# Recognition of a Ribbon-Helix-Helix Antitoxin by a Helical Minibinder

The target is a ribbon-helix-helix domain protein from Peptoniphilaceae, the antitoxin component of a toxin-antitoxin system.

Target sequence: MDKEKTIDIIAKDMSISKEDAQRMYENIGSFSDILKKAVVGYFNGERKNYSYKGVSIKDIMEKENASYLNAIFSMDLLMKNPEILQFYDKFTFKKDRVIGKND

Starting binder, the first template: MSLRKTLKSLKASRAKIRAQIEEFEAESESGSESTQKVIRFLENQLDIVESPYEVVLEKFEEEEAEEEEEEEEEEEQ

Modelled complex:
Amino acid sequence: MDKEKTIDIIAKDMSISKEDAQRMYENIGSFSDILKKAVVGYFNGERKNYSYKGVSIKDIMEKENASYLNAIFSMDLLMKNPEILQFYDKFTFKKDRVIGKND
Amino acid sequence: MSLRKTLKSLKASRAKIRAQIEEFEAESESGSESTQKVIRFLENQLDIVESPYEVVLEKFEEEEAEEEEEEEEEEEQ
């Protein structure tokens, strides 16, 4: 994954500055190759349903009431902390309003 | 114990996201709409970490209490 191309994609699709996109790159730079592909695909309009140990991005979106992009980050958390998978049924995500949404 | 390692990792993730939010908030004095979009995204990430953290913390505390009881049975002063 080319760092410069990834930063450009983030800046374009989120409508943020290149500087802010570069700083956000730190959040995806440690992702597995599959999750990096998912991020690039997302910013190109794709929504591929990747899976990790029986948990798919769609499963996460439904359980966590999360966007595709947030579900990618949630899957990264699961991949870096695989022991939390044994508690996955206990996770309860009642997502309150995003700050800008509930002005 | 593996829960201890996991809890430490989740705590570090939460701290990192909080630190990133603070960095962007400090720079939002420039009034950038770009920066506000990033802050909102990071706050959603923080919410995603909080539930796993709370569940693992609760389980970790249960295991710590069990371990302390076992140690007390071995040592009496």

Structures and binding outcomes alike are computed here; nothing has been measured.

## 1. Thr6 to Ser, Lys37 to Arg

Thr6, on the binder's first helix, hydrogen-bonds to the target's Glu83. Lys37, on the second helix, hydrogen-bonds to the backbone of the target's Ser15 and packs against its Ile16. The model says this pair of mutations leaves the interface with the target about intact, and the template stays unchanged. Ser6 and Arg37 keep those contacts, though Arg37 now lies near the target's Lys101, a like charge. Both replacements are conservative in polarity and charge, which probably explains the small effect.

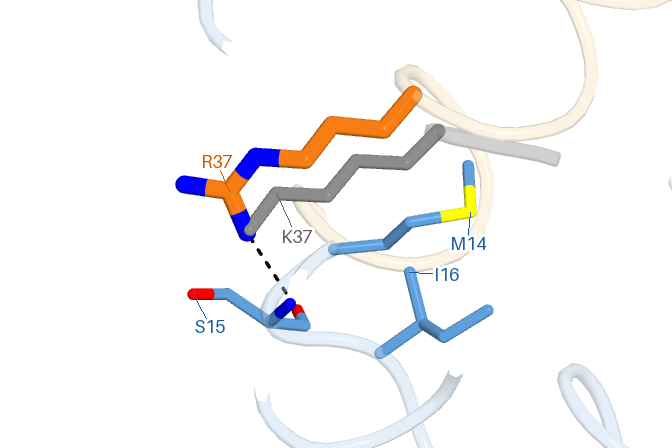
Close-up of Lys37 to Arg beside the target's Met14, Ser15 and Ile16, with the old side chain gray, the new one orange and the target blue. These views use one predicted model apiece and draw its polar contacts as dashes; the text goes by what most predictions agree on, which may be fewer bonds.

## 2. Glu23 to Tyr, Pro52 to Asp

Glu23, on the first helix, only grazes the target's Arg23. Pro52, on the second, packs against the target's Phe91. With both mutations, the binder likely ranks far below the template, which is kept. The model no longer places the complex with confidence, so no new contacts can be read. A charged Asp52 in place of a nonpolar residue beside Phe91 may contribute, but Tyr23 arrives in the same step and the two effects cannot be separated.

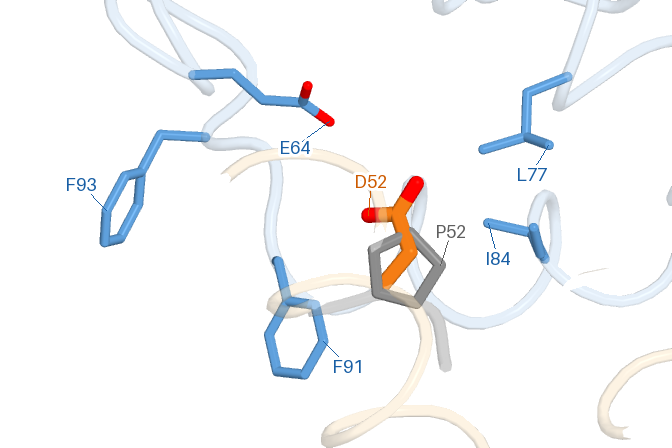
Close-up of Pro52 to Asp near the target's Glu64, Leu77, Ile84, Phe91 and Phe93.

## 3. Lys5 to Arg, Glu33 to Pro, Ser51 to Glu

Lys5 and Glu33 have no steady contact with the target. Ser51, on the second helix, hydrogen-bonds to the backbone of the target's Thr92. Applied to this binder, the three mutations are predicted to yield a binder roughly equivalent to the template, which stands. Glu51 keeps the backbone hydrogen bond, adds others to Thr92 and to the backbone of Phe93, and packs against Phe91 and Phe93. The contacts do not explain why these additions bring no predicted gain.

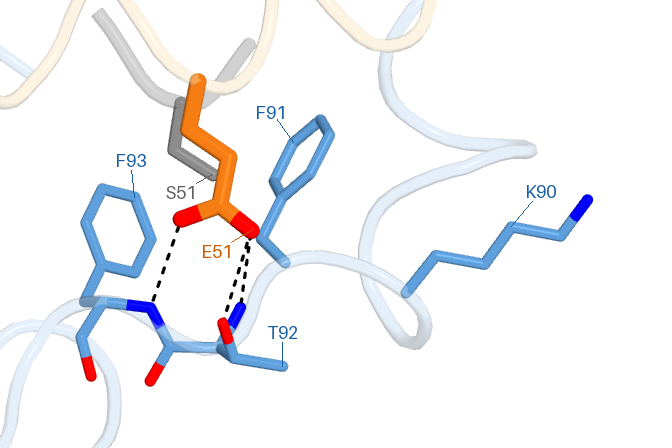
Close-up of Ser51 to Glu near the target's Lys90, Phe91, Thr92 and Phe93.

## 4. Leu10 to Tyr, Val49 to Leu

Leu10 on the first helix and Val49 on the second both pack against the target's Leu77. With the two mutations, the binder is expected to hold the target about as firmly as before, and the template does not change. Tyr10 turns to the target's Ile84, while Leu49 stays on Leu77. Elsewhere, Ile48 gains packing on Glu64 and Gln45 loses its packing on Phe73. Both new side chains can still pack against nonpolar neighbors, a likely reason for the small difference.

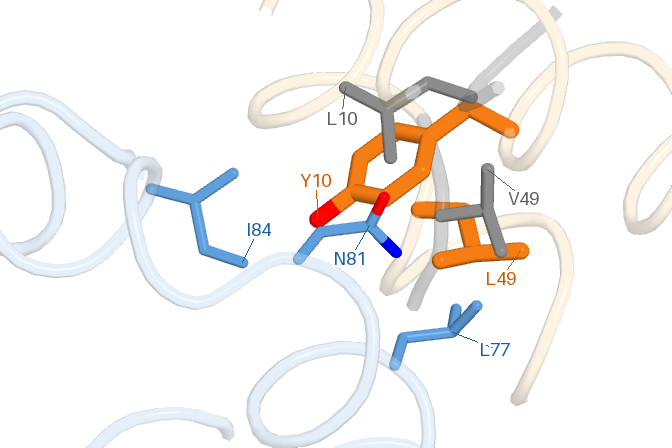
Close-up of Leu10 to Tyr and Val49 to Leu near the target's Leu77, Asn81 and Ile84.

## 5. Ser9 to Asp, Glu27 to Pro, Val38 to Phe, Glu43 to Phe

Ser9 hydrogen-bonds to the target's Asn81. Glu27, in the loop between the helices, forms a salt bridge with the target's Arg23 but sits near the like charges of Glu19 and Asp20. Val38, on the second helix, packs against the target's Ile16, Asp20 and Met24; Glu43 has no steady contact. Binding after these four mutations is predicted to remain comparable, and none is carried forward. Asp9 merely grazes Asn81, Pro27 and Phe43 touch nothing steadily, and Phe38 packs against Arg23 and Met24. Removing Glu27 costs a salt bridge but also relieves repulsion, so the two may roughly cancel.

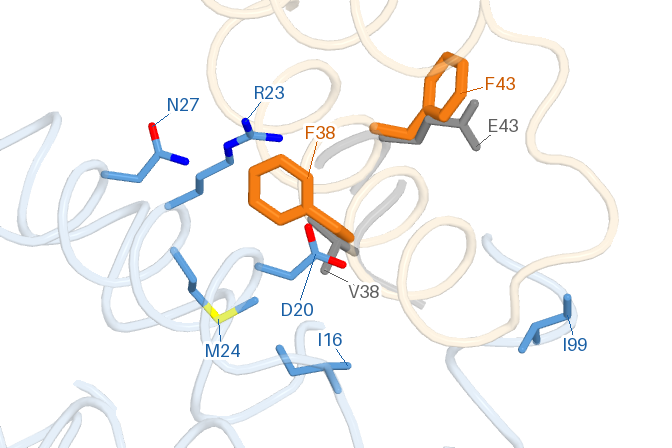
Close-up of Val38 to Phe and Glu43 to Phe near the target's Ile16, Asp20, Arg23, Met24, Asn27 and Ile99.

## 6. Ser2 to Arg, Leu3 to Ile

Near the start of the first helix, Ser2 grazes the target's Glu83 and Leu3 packs against its Phe87. The model says the two mutations leave the interface with the target essentially intact, so the template remains. Arg2 still makes only slight contact with Glu83, and Ile3 still packs against Phe87. Leu and Ile are similar in size and equally nonpolar, which fits the result.

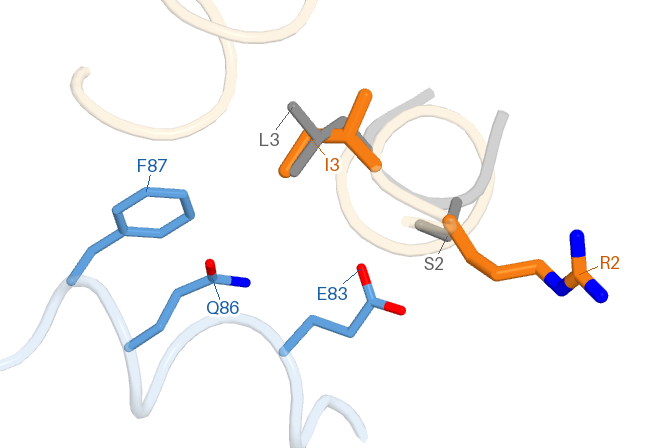
Close-up of Leu3 to Ile and Ser2 to Arg near the target's Glu83, Gln86 and Phe87.

## 7. Phe24 to Tyr, Arg40 to Lys, Gln45 to Lys

Phe24, on the first helix, packs against the target's Asp20 and Arg23. On the second helix, Arg40 has no steady contact and Gln45 packs against the target's Phe73. With these mutations, the binder likely ranks alongside the template, which is retained. Tyr24 packs against Arg23 and hydrogen-bonds to Asp20; Lys40 lightly touches Val98; Lys45 stays on Phe73 and hydrogen-bonds to Asn27. Position 24 remains aromatic, which may be why little is lost there.

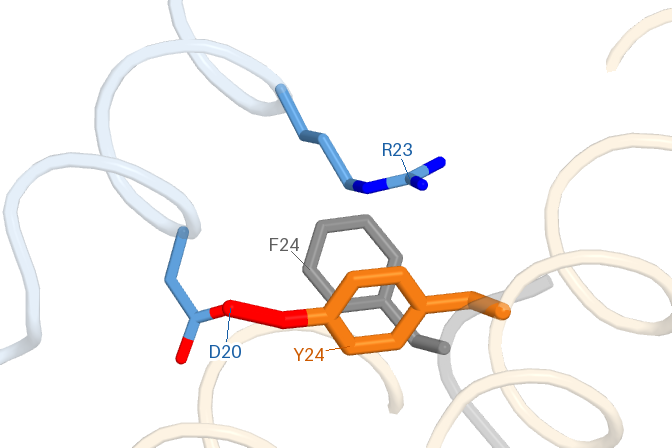
Close-up of Phe24 to Tyr beside the target's Asp20 and Arg23.

## 8. Ser34 to Met, Lys59 to Arg

Ser34, early in the second helix, packs against the target's Ile16 and hydrogen-bonds to Asp20 and to the backbone of Ser17. Lys59, farther along, packs against the target's Phe87 near the like charge of Lys90. Applied to this binder, the pair is predicted to yield a near equivalent of the template, which carries on as it was. Met34 gives up the hydrogen bonds and packs against Ser15 and Ile16; Arg59 stays on Phe87. Lys37 also loses its contacts with Ser15 and Ile16. Greater nonpolar packing by Met34 may offset the lost polar contacts.

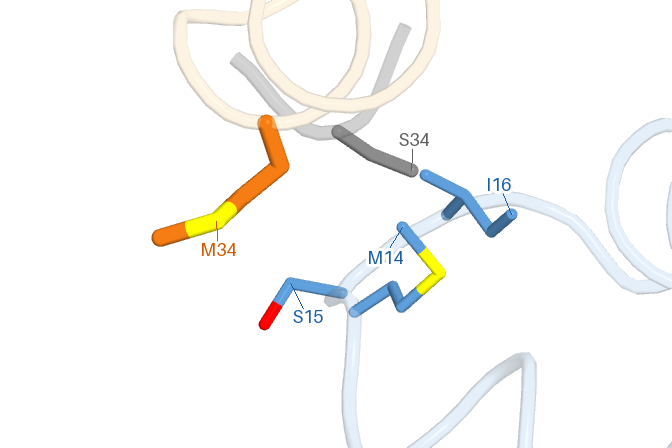
Close-up of Ser34 to Met near the target's Met14, Ser15 and Ile16, with the old binder laid onto the new pose.

## 9. Phe24 to Trp, Pro52 to Met, Val55 to His

Phe24 packs against the target's Asp20 and Arg23, and Pro52 against its Phe91. Val55, on the second helix, packs against the target's Phe87, Lys90 and Phe91. With all three mutations, the binder is predicted to hold the target more firmly, and they enter the template together. Trp24 reaches Met24 as well as Asp20 and Arg23. Met52 packs against Phe93, while His55 packs against Phe91 and Thr92 and hydrogen-bonds to the Thr92 backbone. The larger Trp24 may help by covering more of the target, but no single mutation is isolated.

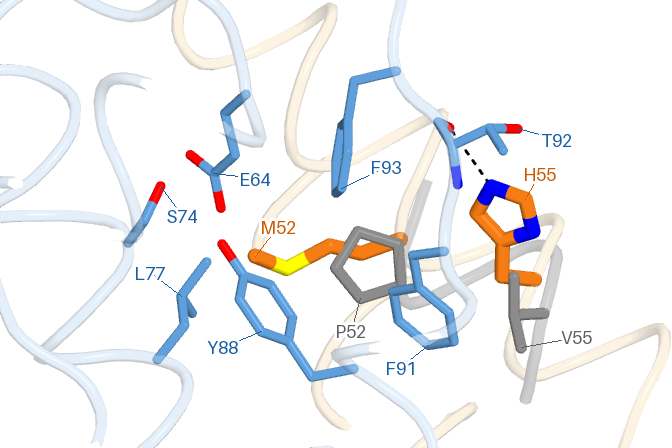
Close-up of Pro52 to Met and Val55 to His near the target's Glu64, Ser74, Leu77, Tyr88, Phe91, Thr92 and Phe93.

## 10. Met1 to Phe, Glu23 to Gln, Lys37 to Arg, Ile48 to Thr

In the new template, Met1 grazes the target's Glu83, Glu23 forms a salt bridge with its Arg23, Lys37 grazes its Met14, and Ile48 packs against its Glu64. Binding after these four mutations is predicted to deteriorate, and the template is kept. Phe1 has no steady contact, Gln23 and Arg37 make only slight ones, and Thr48 hydrogen-bonds to Arg97 instead of packing. Uncharged Gln23 cannot form the salt bridge, a plausible part of the loss.

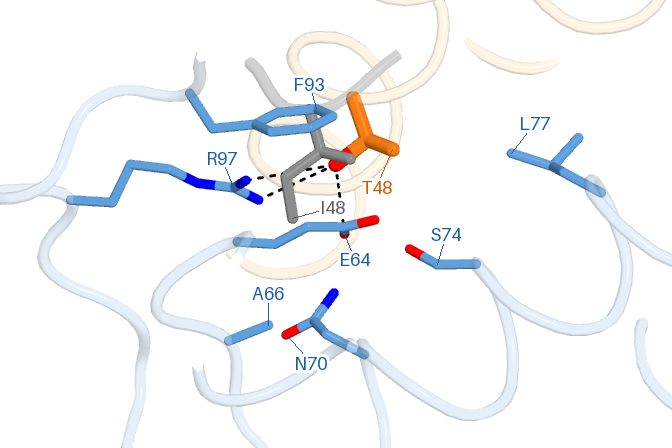
Close-up of Ile48 to Thr near the target's Glu64, Ala66, Asn70, Ser74, Leu77, Phe93 and Arg97.

## 11. Lys16 to Arg, Glu23 to Asp, Asp47 to Asn, Val49 to Thr

Lys16 grazes the target's Glu26 and Asn27, and Val49 its Leu77. Glu23 and Asp47 form salt bridges with the target's Arg23 and Arg97 respectively. The model says this set weakens the interface with the target, and the template stands. Arg16 and Thr49 remain marginal, and both salt bridges disappear: Asp23 and Asn47 make only light contact with their former partners. Asn47 has no charge and Asp23 is shorter than Glu, so lost charge pairing is a likely cause.

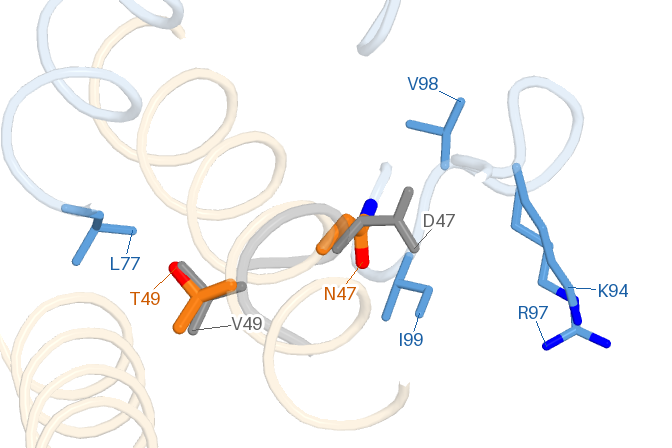
Close-up of Asp47 to Asn and Val49 to Thr near the target's Leu77, Lys94, Arg97, Val98 and Ile99.

## 12. Lys5 to Arg, Ser9 to Ala, Gln20 to Met, Glu27 to Ser

Lys5 has no steady contact. Ser9 and Gln20, on the first helix, hydrogen-bond to the target's Asn81 and Asn27. Loop residue Glu27 forms a salt bridge with the target's Arg23 but lies near the like charge of Asp20. With this set, the binder likely ranks above the template, and all four mutations are carried forward. Arg5 grazes Glu83, Ala9 packs against Asn81, Met20 packs against Asn27, and Ser27 lightly touches Asp20 and Arg23. Trp24 also gains a hydrogen bond to Asn27. Relief of the repulsion at position 27 may contribute, though the four effects are not separated.

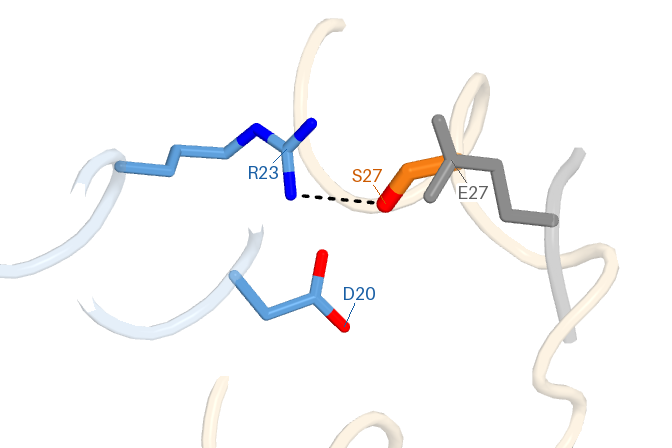
Close-up of Glu27 to Ser beside the target's Asp20 and Arg23.

## 13. Trp24 to Asp, Val38 to Phe

Trp24 packs against the target's Asp20, Arg23 and Met24 and hydrogen-bonds to Asn27. Val38 packs against the target's Met24. Applied to this binder, the two mutations are predicted to yield a far looser binder, and the template is unchanged. Asp24 forms a salt bridge with Arg23 but sits near Asp20, while Phe38 packs against Ile16, Asp20 and Met24. Losing the large aromatic surface and adding a like charge near Asp20 probably outweigh the new salt bridge.

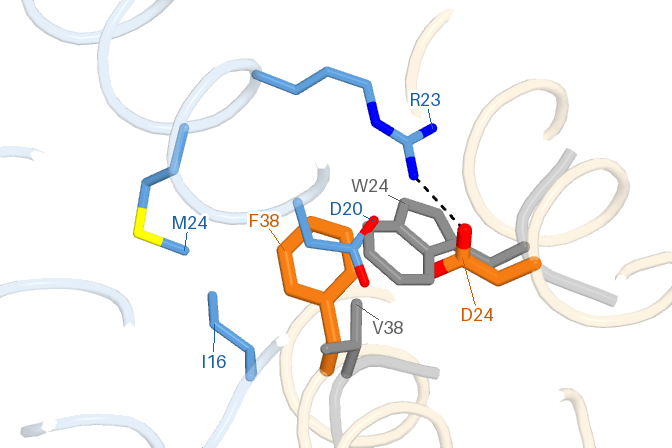
Close-up of Trp24 to Asp and Val38 to Phe near the target's Ile16, Asp20, Arg23 and Met24, with the old binder laid onto the new pose.

## 14. Arg40 to Ala, Phe41 to Ile

Both residues lie on the second helix. Arg40 packs against the target's Val98; Phe41 packs against its Leu69, Asn70 and Phe73, and its backbone hydrogen-bonds to Asn70. With this pair, the binder is predicted to hold the target more firmly, and both mutations join the template. Ala40 packs against Ile99. Ile41 packs against Leu69 and Ile99 and keeps the backbone hydrogen bond. Elsewhere, Ile17 and Met20 now pack against Phe73. Smaller nonpolar side chains may suit the surroundings of Ile99 better, but the pair is tested only together.

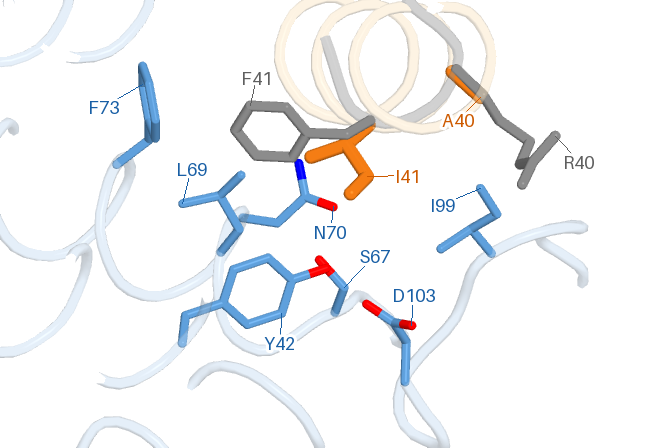
Close-up of Phe41 to Ile and Arg40 to Ala near the target's Tyr42, Ser67, Leu69, Asn70, Phe73, Ile99 and Asp103.

## 15. Met20 to Glu, Glu29 to Lys, Glu68 to Gly, Glu69 to Gly

Met20 packs against the target's Asn27 and Phe73, and loop residue Glu29 against its Ser17. Glu68 and Glu69, near the end of the second helix, have no steady contact. Binding after these mutations is predicted to deteriorate severely, and the template is kept. Glu20 only grazes Asn27, Lys29 loses its contact, and the two glycines touch nothing steadily. Ile17 also comes away from Phe73. A charged side chain is a poor substitute for Met beside Phe73, a likely contributor to the loss.

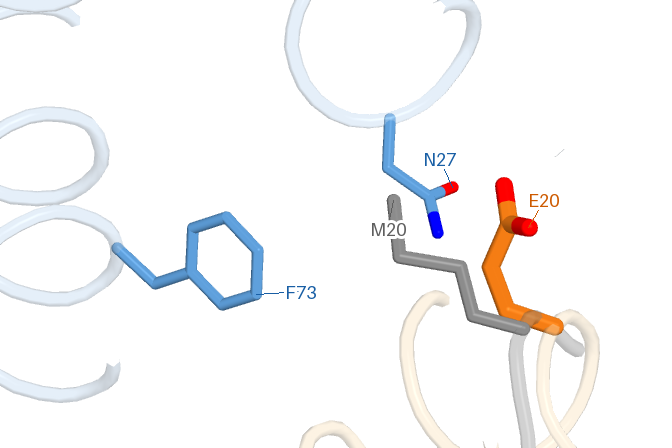
Close-up of Met20 to Glu beside the target's Asn27 and Phe73.

## 16. Ser28 to Arg, Ile41 to Leu, Asn44 to Tyr, Met52 to Ile

Loop residue Ser28 hydrogen-bonds to the target's Glu19. Ile41 packs against the target's Leu69 and Ile99, with its backbone hydrogen-bonded to Asn70. Asn44 packs against Arg97 and hydrogen-bonds to the backbone of Ile99, and Met52 packs against Leu77, Tyr88, Phe91 and Phe93. The model says these four mutations drastically weaken the interface with the target, so the template remains. The predicted arrangement is too uncertain to supply new contacts. Bulky Tyr44 may disturb a close contact, but the result does not single out any mutation.

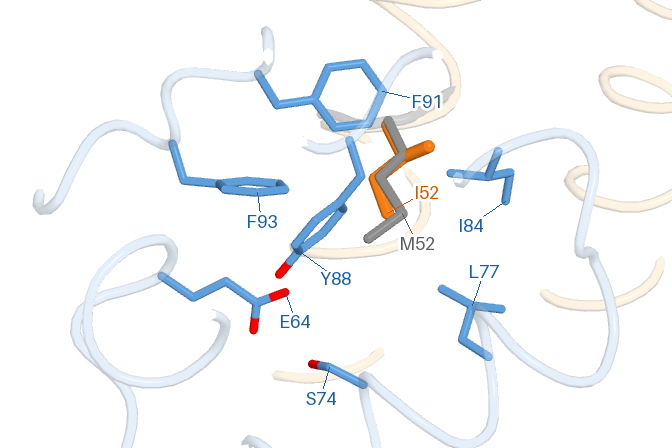
Close-up of Met52 to Ile near the target's Glu64, Ser74, Leu77, Ile84, Tyr88, Phe91 and Phe93.

## 17. Lys37 to Tyr, Val38 to Thr, Asn44 to Ala

Lys37 packs against the target's Ile99 and forms a salt bridge with Asp103. Val38 grazes the target's Met24, and Asn44 contacts Arg97 and the backbone of Ile99. With these mutations, the binder likely ranks far below the template, which is not altered. Again the complex has no reliable predicted placement from which to read contacts. Tyr37 cannot replace the positive charge facing Asp103, and Ala44 cannot make the side-chain hydrogen bond; either loss may matter.

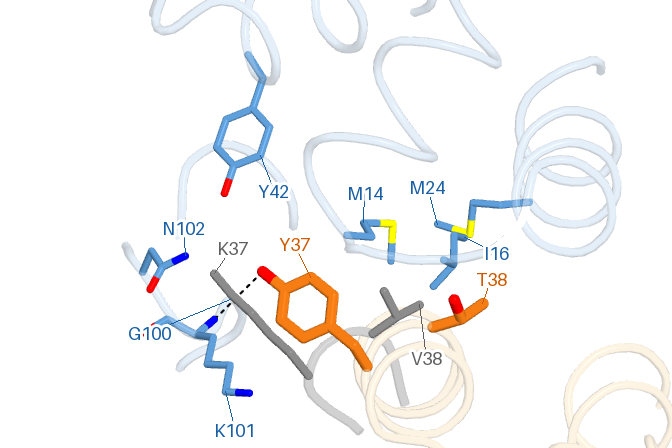
Close-up of Lys37 to Tyr and Val38 to Thr near the target's Met14, Ile16, Met24, Tyr42, Gly100, Lys101 and Asn102.

## The final design

The best design is the template from step 14, predicted to be a far better binder than the starting one. It carries Arg5, Ala9, Met20, Trp24, Ser27, Ala40, Ile41, Met52 and His55.

Final binder: MSLRRTLKALKASRAKIRAMIEEWEASSESGSESTQKVIAILENQLDIVESMYEHVLEKFEEEEAEEEEEEEEEEEQ

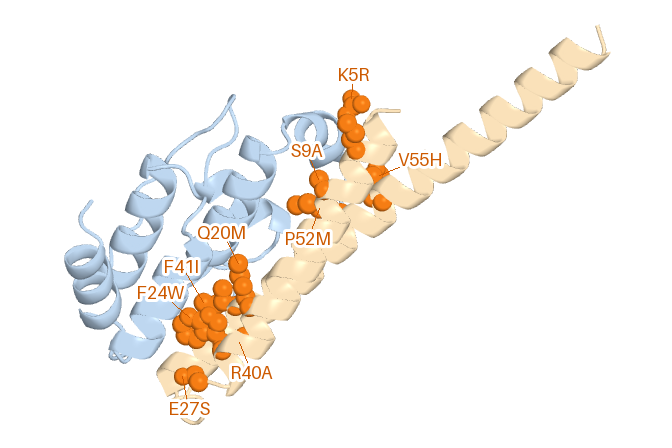
The whole final complex, with the target pale blue, the binder pale orange and the side chains that differ from the start shown as orange spheres.

## What this target wants from a binder

The predictions favor a broad nonpolar face with charges placed at its edges. On the first helix, position 24 favors an aromatic residue against the target's Asp20, Arg23 and Met24: Phe and Tyr serve, Trp belongs to an improved set, and Asp to a much poorer one. Position 20 favors Met near Asn27 and Phe73, and Glu there is best avoided.

On the second helix, position 52 favors flexible, nonpolar Met among Leu77, Tyr88, Phe91 and Phe93. Asp and Ile both appear in sets that fail badly in prediction, though always with other mutations. Small nonpolar residues at 40 and 41 suit the region around Leu69 and Ile99, and Ile48 is worth keeping.

Polar positions need matched partners. The predictions favor Glu23 facing Arg23, Asp47 facing Arg97, Lys37 facing Asp103, and Asn44 at the backbone of Ile99. Replacements at 23, 44 and 47 occur only in weaker sets; Arg37 is tolerated in one set but not another. In the loop, Ser27 avoids the crowding of negative charge that Glu27 brings near Asp20.

Positions 3, 10, 34, 51 and 59 appear more forgiving. Most mutations were tested in company, so these preferences are guides to what to test next, not settled rules.